# A nanobody against a SnoaL-like domain-containing protein

A tryptophan on a helix is the landmark of this site on the target, a SnoaL-like domain-containing protein. The binder is a nanobody. Every structure and every effect on binding described here is computed, not measured.

Target sequence: MTTPQEIFERYVWAGAMTRNAAALAEMFTVDGVFEAPLAPAGGAFPRRLEGREEIRREMAAYYERSAPDTGRTVNVDKSRYVLHTTADPGVFVAEIDTVLDGPAGVTTVSLVQVFRLRDGKIALLRDYFAPEDGG

Starting nanobody: EVQLVESGGGLVQAGGSLRLFCAASGFAVSDYFMAWLRQAPGKRREWVALIFKDGSTMYAKSVKDRFTISRDNAKNTVSLQMNSLKPEDTAIYFCAKVESLDGGIKFSWGQGTQVTVSS

In silico complex, binder last:
Amino acid sequence: MTTPQEIFERYVWAGAMTRNAAALAEMFTVDGVFEAPLAPAGGAFPRRLEGREEIRREMAAYYERSAPDTGRTVNVDKSRYVLHTTADPGVFVAEIDTVLDGPAGVTTVSLVQVFRLRDGKIALLRDYFAPEDGG
Amino acid sequence: EVQLVESGGGLVQAGGSLRLFCAASGFAVSDYFMAWLRQAPGKRREWVALIFKDGSTMYAKSVKDRFTISRDNAKNTVSLQMNSLKPEDTAIYFCAKVESLDGGIKFSWGQGTQVTVSS
């Protein structure tokens, strides 16, 4: 049985940590949906992707056009997440605080992700991150 | 006491291959997901490859289809086969034990092993 903890950890590593669009897409059902409800329409990050193939293609393009930030690293010891189960056993919520160390000091990026699972894969992910100002 | 010791690094020409090894003690590699990371001069440490408790694997896009992570539970080792090496792969490579603790992720890693790829 694949637990919410295992799903979340795999998602984090496929996406943000390794930036591997193929591995990320494989975590979704064939008809799975990825949404970023707070992302601006027409912005750099896709607002809604429908289906595993679209997720693979569009996230690959996103990873190619977004260079990793040099000089900032994830501070694993200070970064936190909390997983919450819900009344729907197929749905869980992740609260995430990512702490980044950099030459300009420490910053924290906080977000919420809502996962709906089907057959051990992600049928819907709603990623509530705040868009960066100045862009 | 938890220890991770990386070995197998060295100097290799572009297009060549190396195999890195990570010897673990104080814990069983099968009980945790394990990873290889690398740090190039002047750059931040980046993830390279992961192996989960169930043996499934994930790779960074920059190394996909060239690198293979594997685990030997009997020898308590994790290895990284690196093929088609490029100068951009030059870095110190670290083996890491990854565990989840009370809403957080904790890493333990070794001293690292230097890989230098010459053109």

Numbering runs sequentially along each chain and follows no antibody scheme. The tryptophan is the target's W13, initially surrounded by the binder's framework residue W47, by L50, F52 and M58 in the CDR2 loop, and by F107 in CDR3. Each step makes replacements in the current lead, the best binder so far.

## F to M at position 33 and L to V at position 50

What comes of a flexible methionine in CDR1 and a shorter side chain in CDR2? The pair is predicted to be tolerated, with no clear gain, so the starting design remains the current lead.

M33 keeps the phenylalanine's contact with target E9 and also reaches W13, while V50 touches W13 as leucine did. Elsewhere, binder S56 loses its hydrogen bond to target R10. Small gains and losses may cancel.

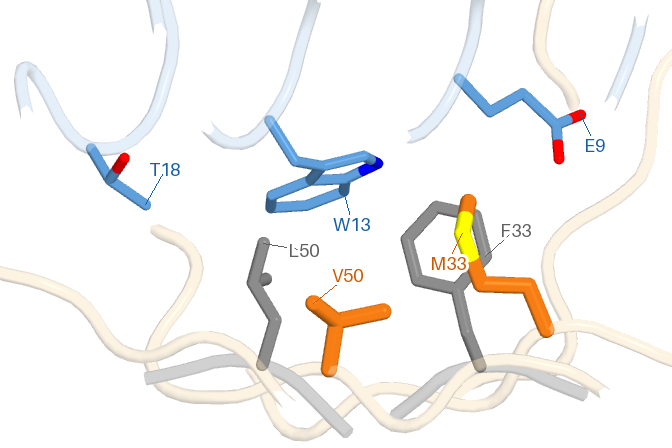
F to M at position 33 and L to V at position 50, with old side chains gray, new ones orange, and target E9, W13 and T18 blue. Only one of the repeated predictions is pictured each time, with dashes for its possible hydrogen bonds; some don't hold up in repeat predictions, and the text doesn't count them.

## G to L at position 103 and I to L at position 105

How does CDR3 respond to these two leucines? The modelled interaction gets weaker, and neither is kept.

G103 only grazes target R80, Y81 and V82, and I105 rests against Y81. The variant cannot be placed reliably, so its contacts are unknown, and this step alone cannot separate the two replacements.

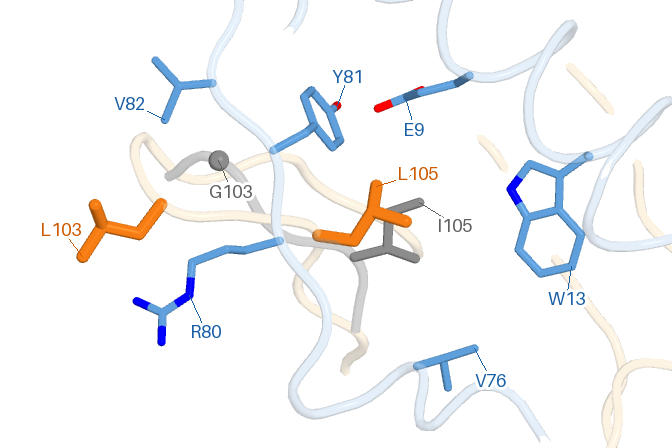
G to L at position 103 and I to L at position 105, with target W13, V76, R80, Y81 and V82.

## Y to L at position 59

What if this CDR2 residue gives up its ring? Predicted binding is about the same, and the current lead stands.

The tyrosine merely brushes target T18. L59 hydrogen-bonds to target N20 through its backbone, which requires no particular side chain. Binder M58 gains contact with target A23 while binder F52 loses target W13, plausibly an even trade.

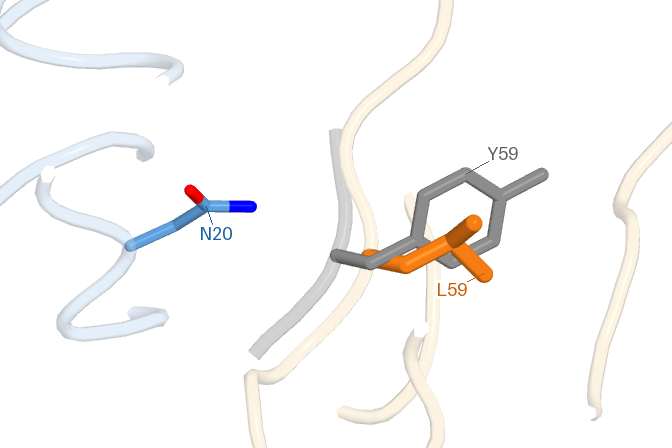
Y to L at position 59, beside target N20.

## S to E at position 56

What does a negative charge do here in CDR2? It is predicted to leave binding essentially unchanged, and serine stays.

S56 hydrogen-bonds to target R10. Glutamate could in principle pair with that arginine, but the variant's pose is too uncertain to tell.

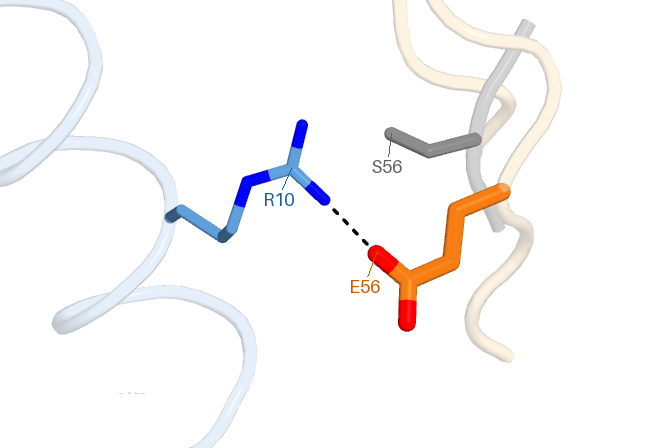
S to E at position 56, beside target R10.

## G to F at position 103

How does an aromatic ring fare in place of this CDR3 glycine? It is predicted to weaken binding and is dropped.

The glycine lies beside the target strand carrying R80 and Y81. A ring may crowd that approach, though there is no dependable model of the new contacts.

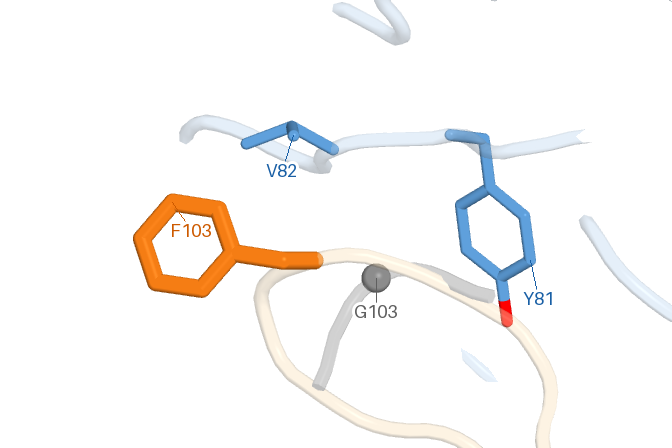
G to F at position 103, near target Y81 and V82.

## D to Y at position 54 and Y to H at position 59

What follows from these two CDR2 replacements? The variant is predicted to bind worse and is set aside.

D54 forms a salt bridge with target R10, which neutral tyrosine cannot do. Since position 59 accepts leucine, the lost charge is the likelier cause, but neither replacement is tested alone and the new geometry is unresolved.

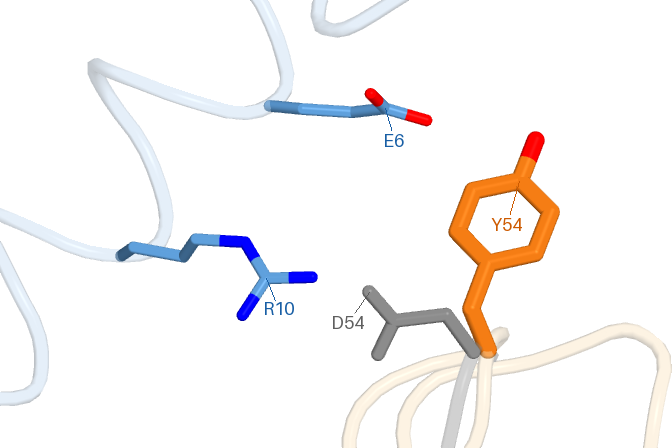
D to Y at position 54, with the variant overlaid on the earlier design's pose near target E6 and R10.

## K to I at position 106

What happens when this CDR3 lysine becomes hydrophobic? The replacement is predicted to destabilize the complex, so lysine remains.

K106 has no consistent partner on the target, and the variant has no trustworthy pose. The contacts do not explain this result.

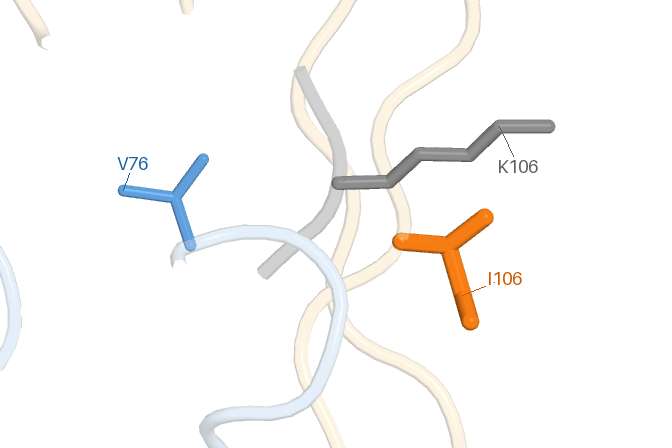
K to I at position 106, near target V76.

## G to A at position 103

What difference does a single methyl group make? Even alanine is predicted to be damaging, and glycine is retained.

The new contacts are again uncertain. With both a small and a large side chain disfavored, the loop may need glycine's flexibility, or its lack of bulk, to lie alongside target R80 and Y81.

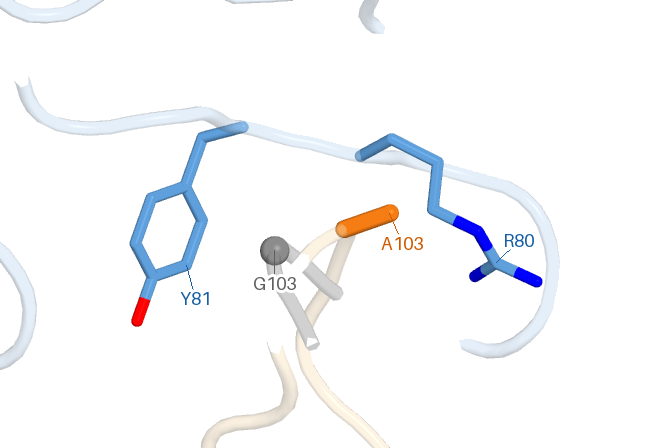
G to A at position 103, near target R80 and Y81.

## S to H at position 100

How does histidine compare with serine in CDR3? The modelled interaction gets stronger, and this variant becomes the current lead.

Serine hydrogen-bonds to target Q5, E9 and Y81. Histidine keeps the Y81 bond, leans against E9 and bonds to W13, although binder F52 loses touch with that tryptophan. A polar ring seems to suit this spot because it offers both a flat surface and hydrogen bonds that span the target's helix and strand.

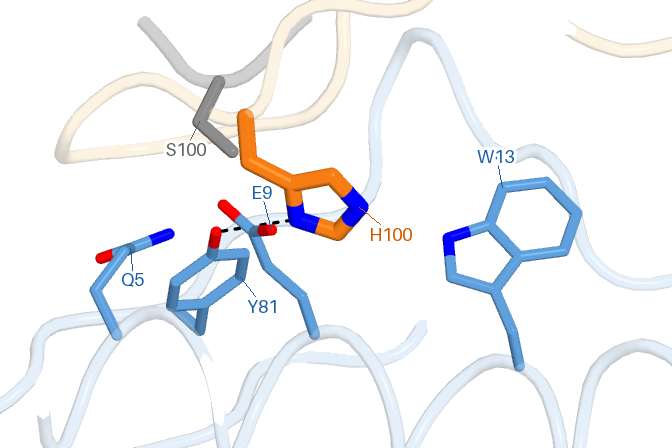
S to H at position 100, among target Q5, E9, W13 and Y81.

## F to T at position 107

What results from trading a CDR3 ring for a small polar side chain? The trade is predicted to be advantageous, and T107 joins H100 in the current lead.

Phenylalanine lies against target W13 and V76. Threonine instead hydrogen-bonds to target D77 through both backbone and side chain, while binder V98 comes against the tryptophan. A hydroxyl is a natural partner for aspartate, and these bonds apparently outweigh the lost ring.

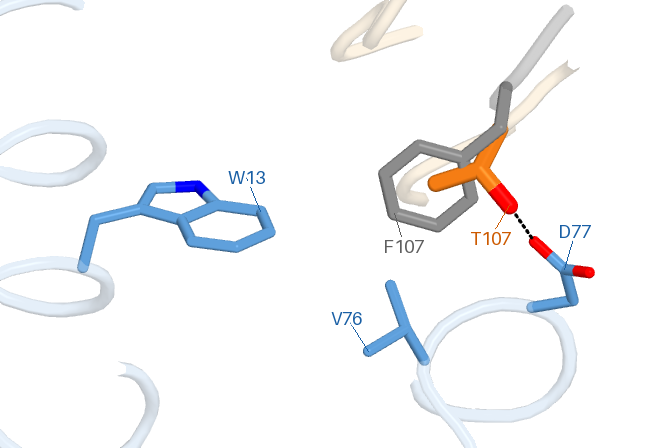
F to T at position 107, with target W13, V76 and D77.

## M to F at position 58

How does phenylalanine serve in place of this CDR2 methionine? It is predicted to weaken binding greatly and is rejected.

M58 fits against target W13, A14 and A23. A flexible chain can probably follow that surface where a rigid ring cannot, though no reliable pose shows what the ring does.

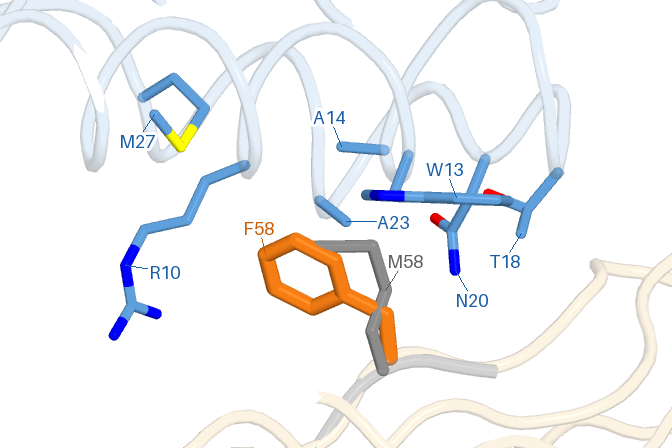
M to F at position 58, among target residues including W13, A14 and A23.

## D to Q at position 54 and T to R at position 107

What if CDR2 loses a negative charge while CDR3 gains a positive one? The modelled interaction gets much weaker, leaving the current lead unchanged.

Glutamine cannot maintain the salt bridge to target R10, and arginine removes the hydroxyl that bonds to target D77. Arginine might pair with that aspartate, but the complex is too uncertain to show it. Either replacement could be responsible.

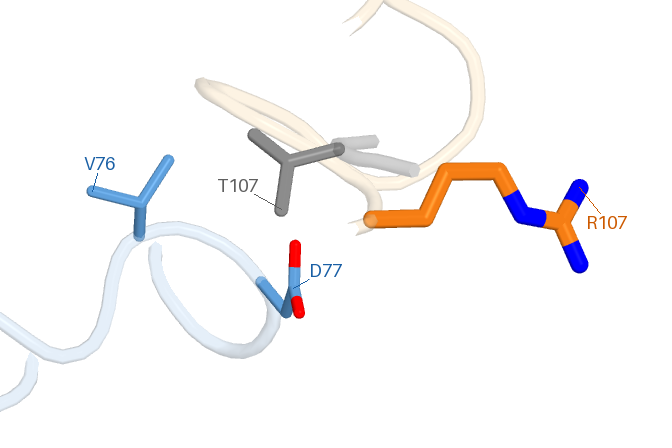
T to R at position 107, with the variant superimposed on the earlier design's pose beside target V76 and D77.

## M to W at position 58 and T to V at position 107

How do tryptophan in CDR2 and valine in CDR3 work together? They are predicted to be severely damaging, and both are discarded.

Valine resembles threonine in shape but has no hydroxyl for target D77. Tryptophan, like phenylalanine, may be too bulky beside target W13 and A14. With no credible pose and two simultaneous changes, the blame cannot be divided.

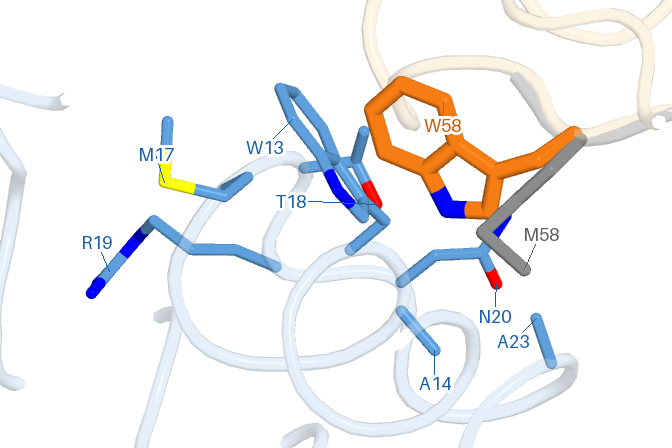
M to W at position 58, with the variant placed on the earlier design's pose near target W13, A14, M17 and A23.

## S to D at position 56

What does the shorter acidic residue do at this CDR2 position? Aspartate is predicted to be tolerated without real benefit, so it is not adopted.

The hydrogen bond to target R10 becomes a salt bridge. Binder D54 already pairs with that arginine, which may be why neither acid at position 56 adds anything.

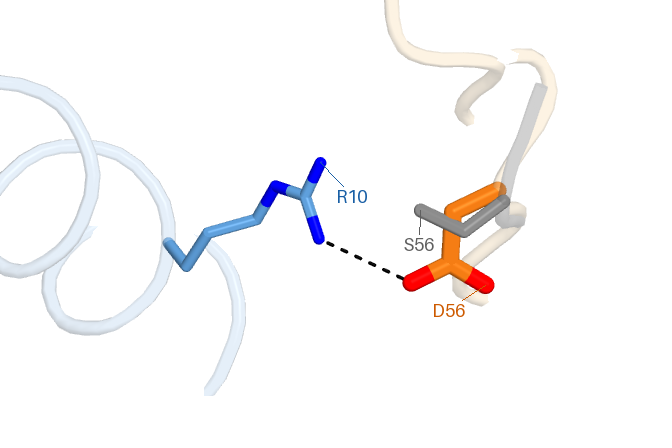
S to D at position 56, beside target R10.

## A to T at position 28 and H to R at position 100

What is the effect of threonine in CDR1 with arginine in CDR3? This variant is predicted to bind worse, and the current lead holds.

Position 28 makes no lasting target contact either way. R100 touches target Q5 and forms a salt bridge with E9, but lacks histidine's hydrogen bonds to W13 and Y81. Binder R44, M58 and V98 also lose contact with target T73, A23 and W13, respectively. The new charge pair seemingly fails to repay these losses.

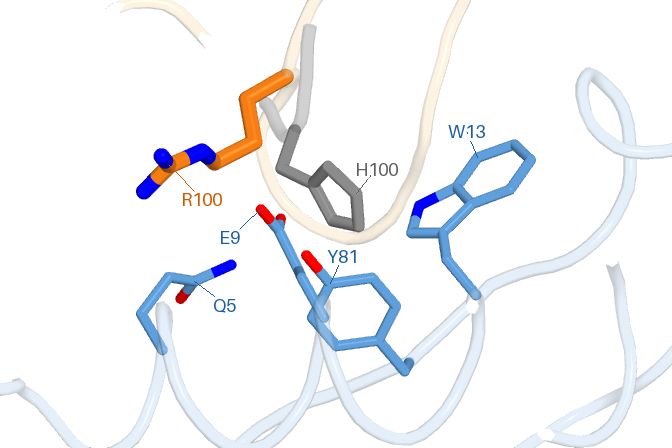
H to R at position 100, among target Q5, E9, W13 and Y81.

## K to E at position 53 and I to F at position 105

What comes of reversing a CDR2 charge and adding a CDR3 ring? Together they are predicted to strengthen binding greatly, and both enter the current lead.

Isoleucine touches target V76 and Y81, whereas phenylalanine spreads across E9, W13 and V76. Binder W47 gains target V76, binder L50 gains target T18, and H100 switches from resting on target E9 to hydrogen-bonding with it. Binder M58 and V98 lose target A23 and W13, respectively.

The broader ring is the visible explanation. E53 has no steady target partner, but its charge could act at a distance, so the credit belongs to the pair.

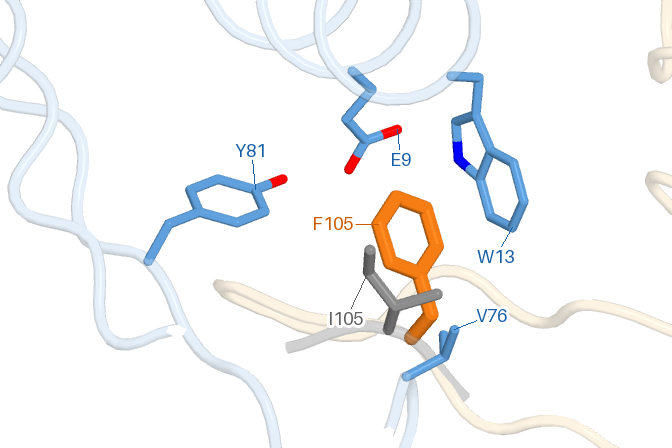
I to F at position 105, with target E9, W13, V76 and Y81.

## F to K at position 52

How does lysine do in place of this CDR2 ring? It is predicted to destabilize the complex sharply, and phenylalanine stays.

F52 lies against target R10 and W13. Lysine removes that flat surface and would put a positive charge near the arginine, a plausible double penalty, although the variant's placement is uncertain.

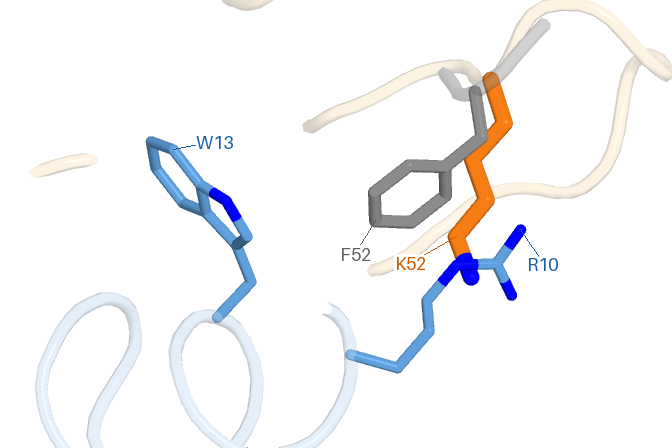
F to K at position 52, with the variant overlaid on the earlier design's pose by target R10 and W13.

## L to I at position 50 and F to T at position 105

What happens with isoleucine in CDR2 and threonine in CDR3? The modelled interaction gets far weaker, and neither is carried forward.

L50 contacts target W13 and T18, while F105 covers E9, W13 and V76. The new arrangement cannot be established. Losing the ring is the likelier cause, since an earlier pair with valine at position 50 is tolerated, but isoleucine may contribute.

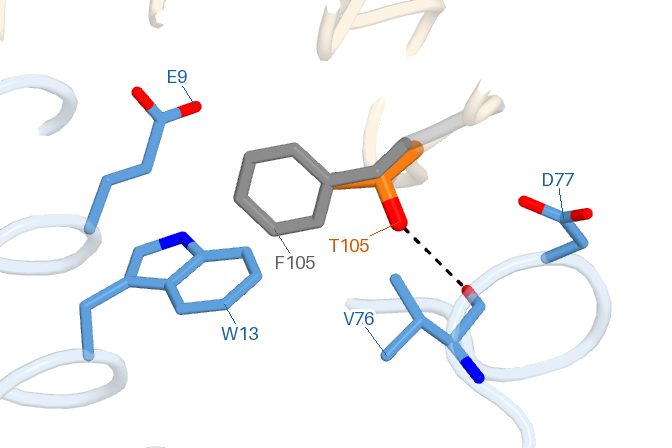
F to T at position 105, with target E9, W13, V76 and D77.

## The design and its target

The best design in the series carries K to E at position 53, S to H at position 100, I to F at position 105 and F to T at position 107. It is predicted to bind far better than the starting nanobody.

Its sequence: EVQLVESGGGLVQAGGSLRLFCAASGFAVSDYFMAWLRQAPGKRREWVALIFEDGSTMYAKSVKDRFTISRDNAKNTVSLQMNSLKPEDTAIYFCAKVEHLDGGFKTSWGQGTQVTVSS

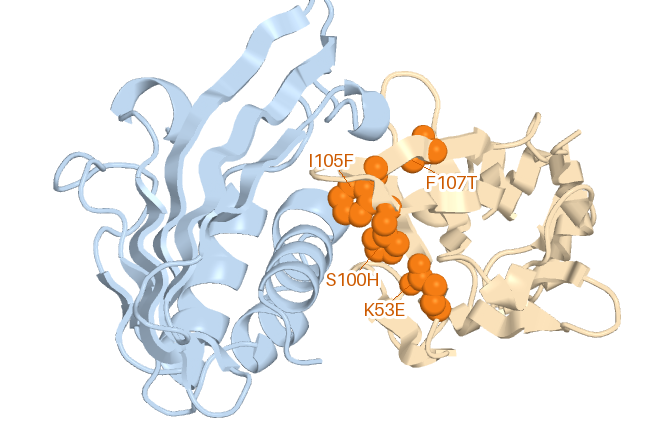
The whole final complex, with the target pale blue, the binder pale orange and the side chains that differ from the start as orange spheres.

The predictions favor a hydrophobic enclosure around target W13, built from binder F33, W47, L50, F52, M58 and F105. Shape appears to matter, with phenylalanine preferred at positions 52 and 105 and flexible methionine at 58.

Around that core, they favor matched polar partners: binder D54 and S56 for target R10, histidine at position 100 for target E9, and threonine at 107 for target D77. Glycine is preferred at 103, where the binder's backbone hydrogen-bonds to that of target Y81.

Positions 33, 50, 56 and 59 show some latitude. The predictions argue against a side chain at 103, aromatic rings at 58, lysine at 52 and isoleucine at 106. Less certainly, because the evidence comes from paired replacements, they also discourage arginine at 100 and giving up the acid at 54, the ring at 105 or the hydroxyl at 107.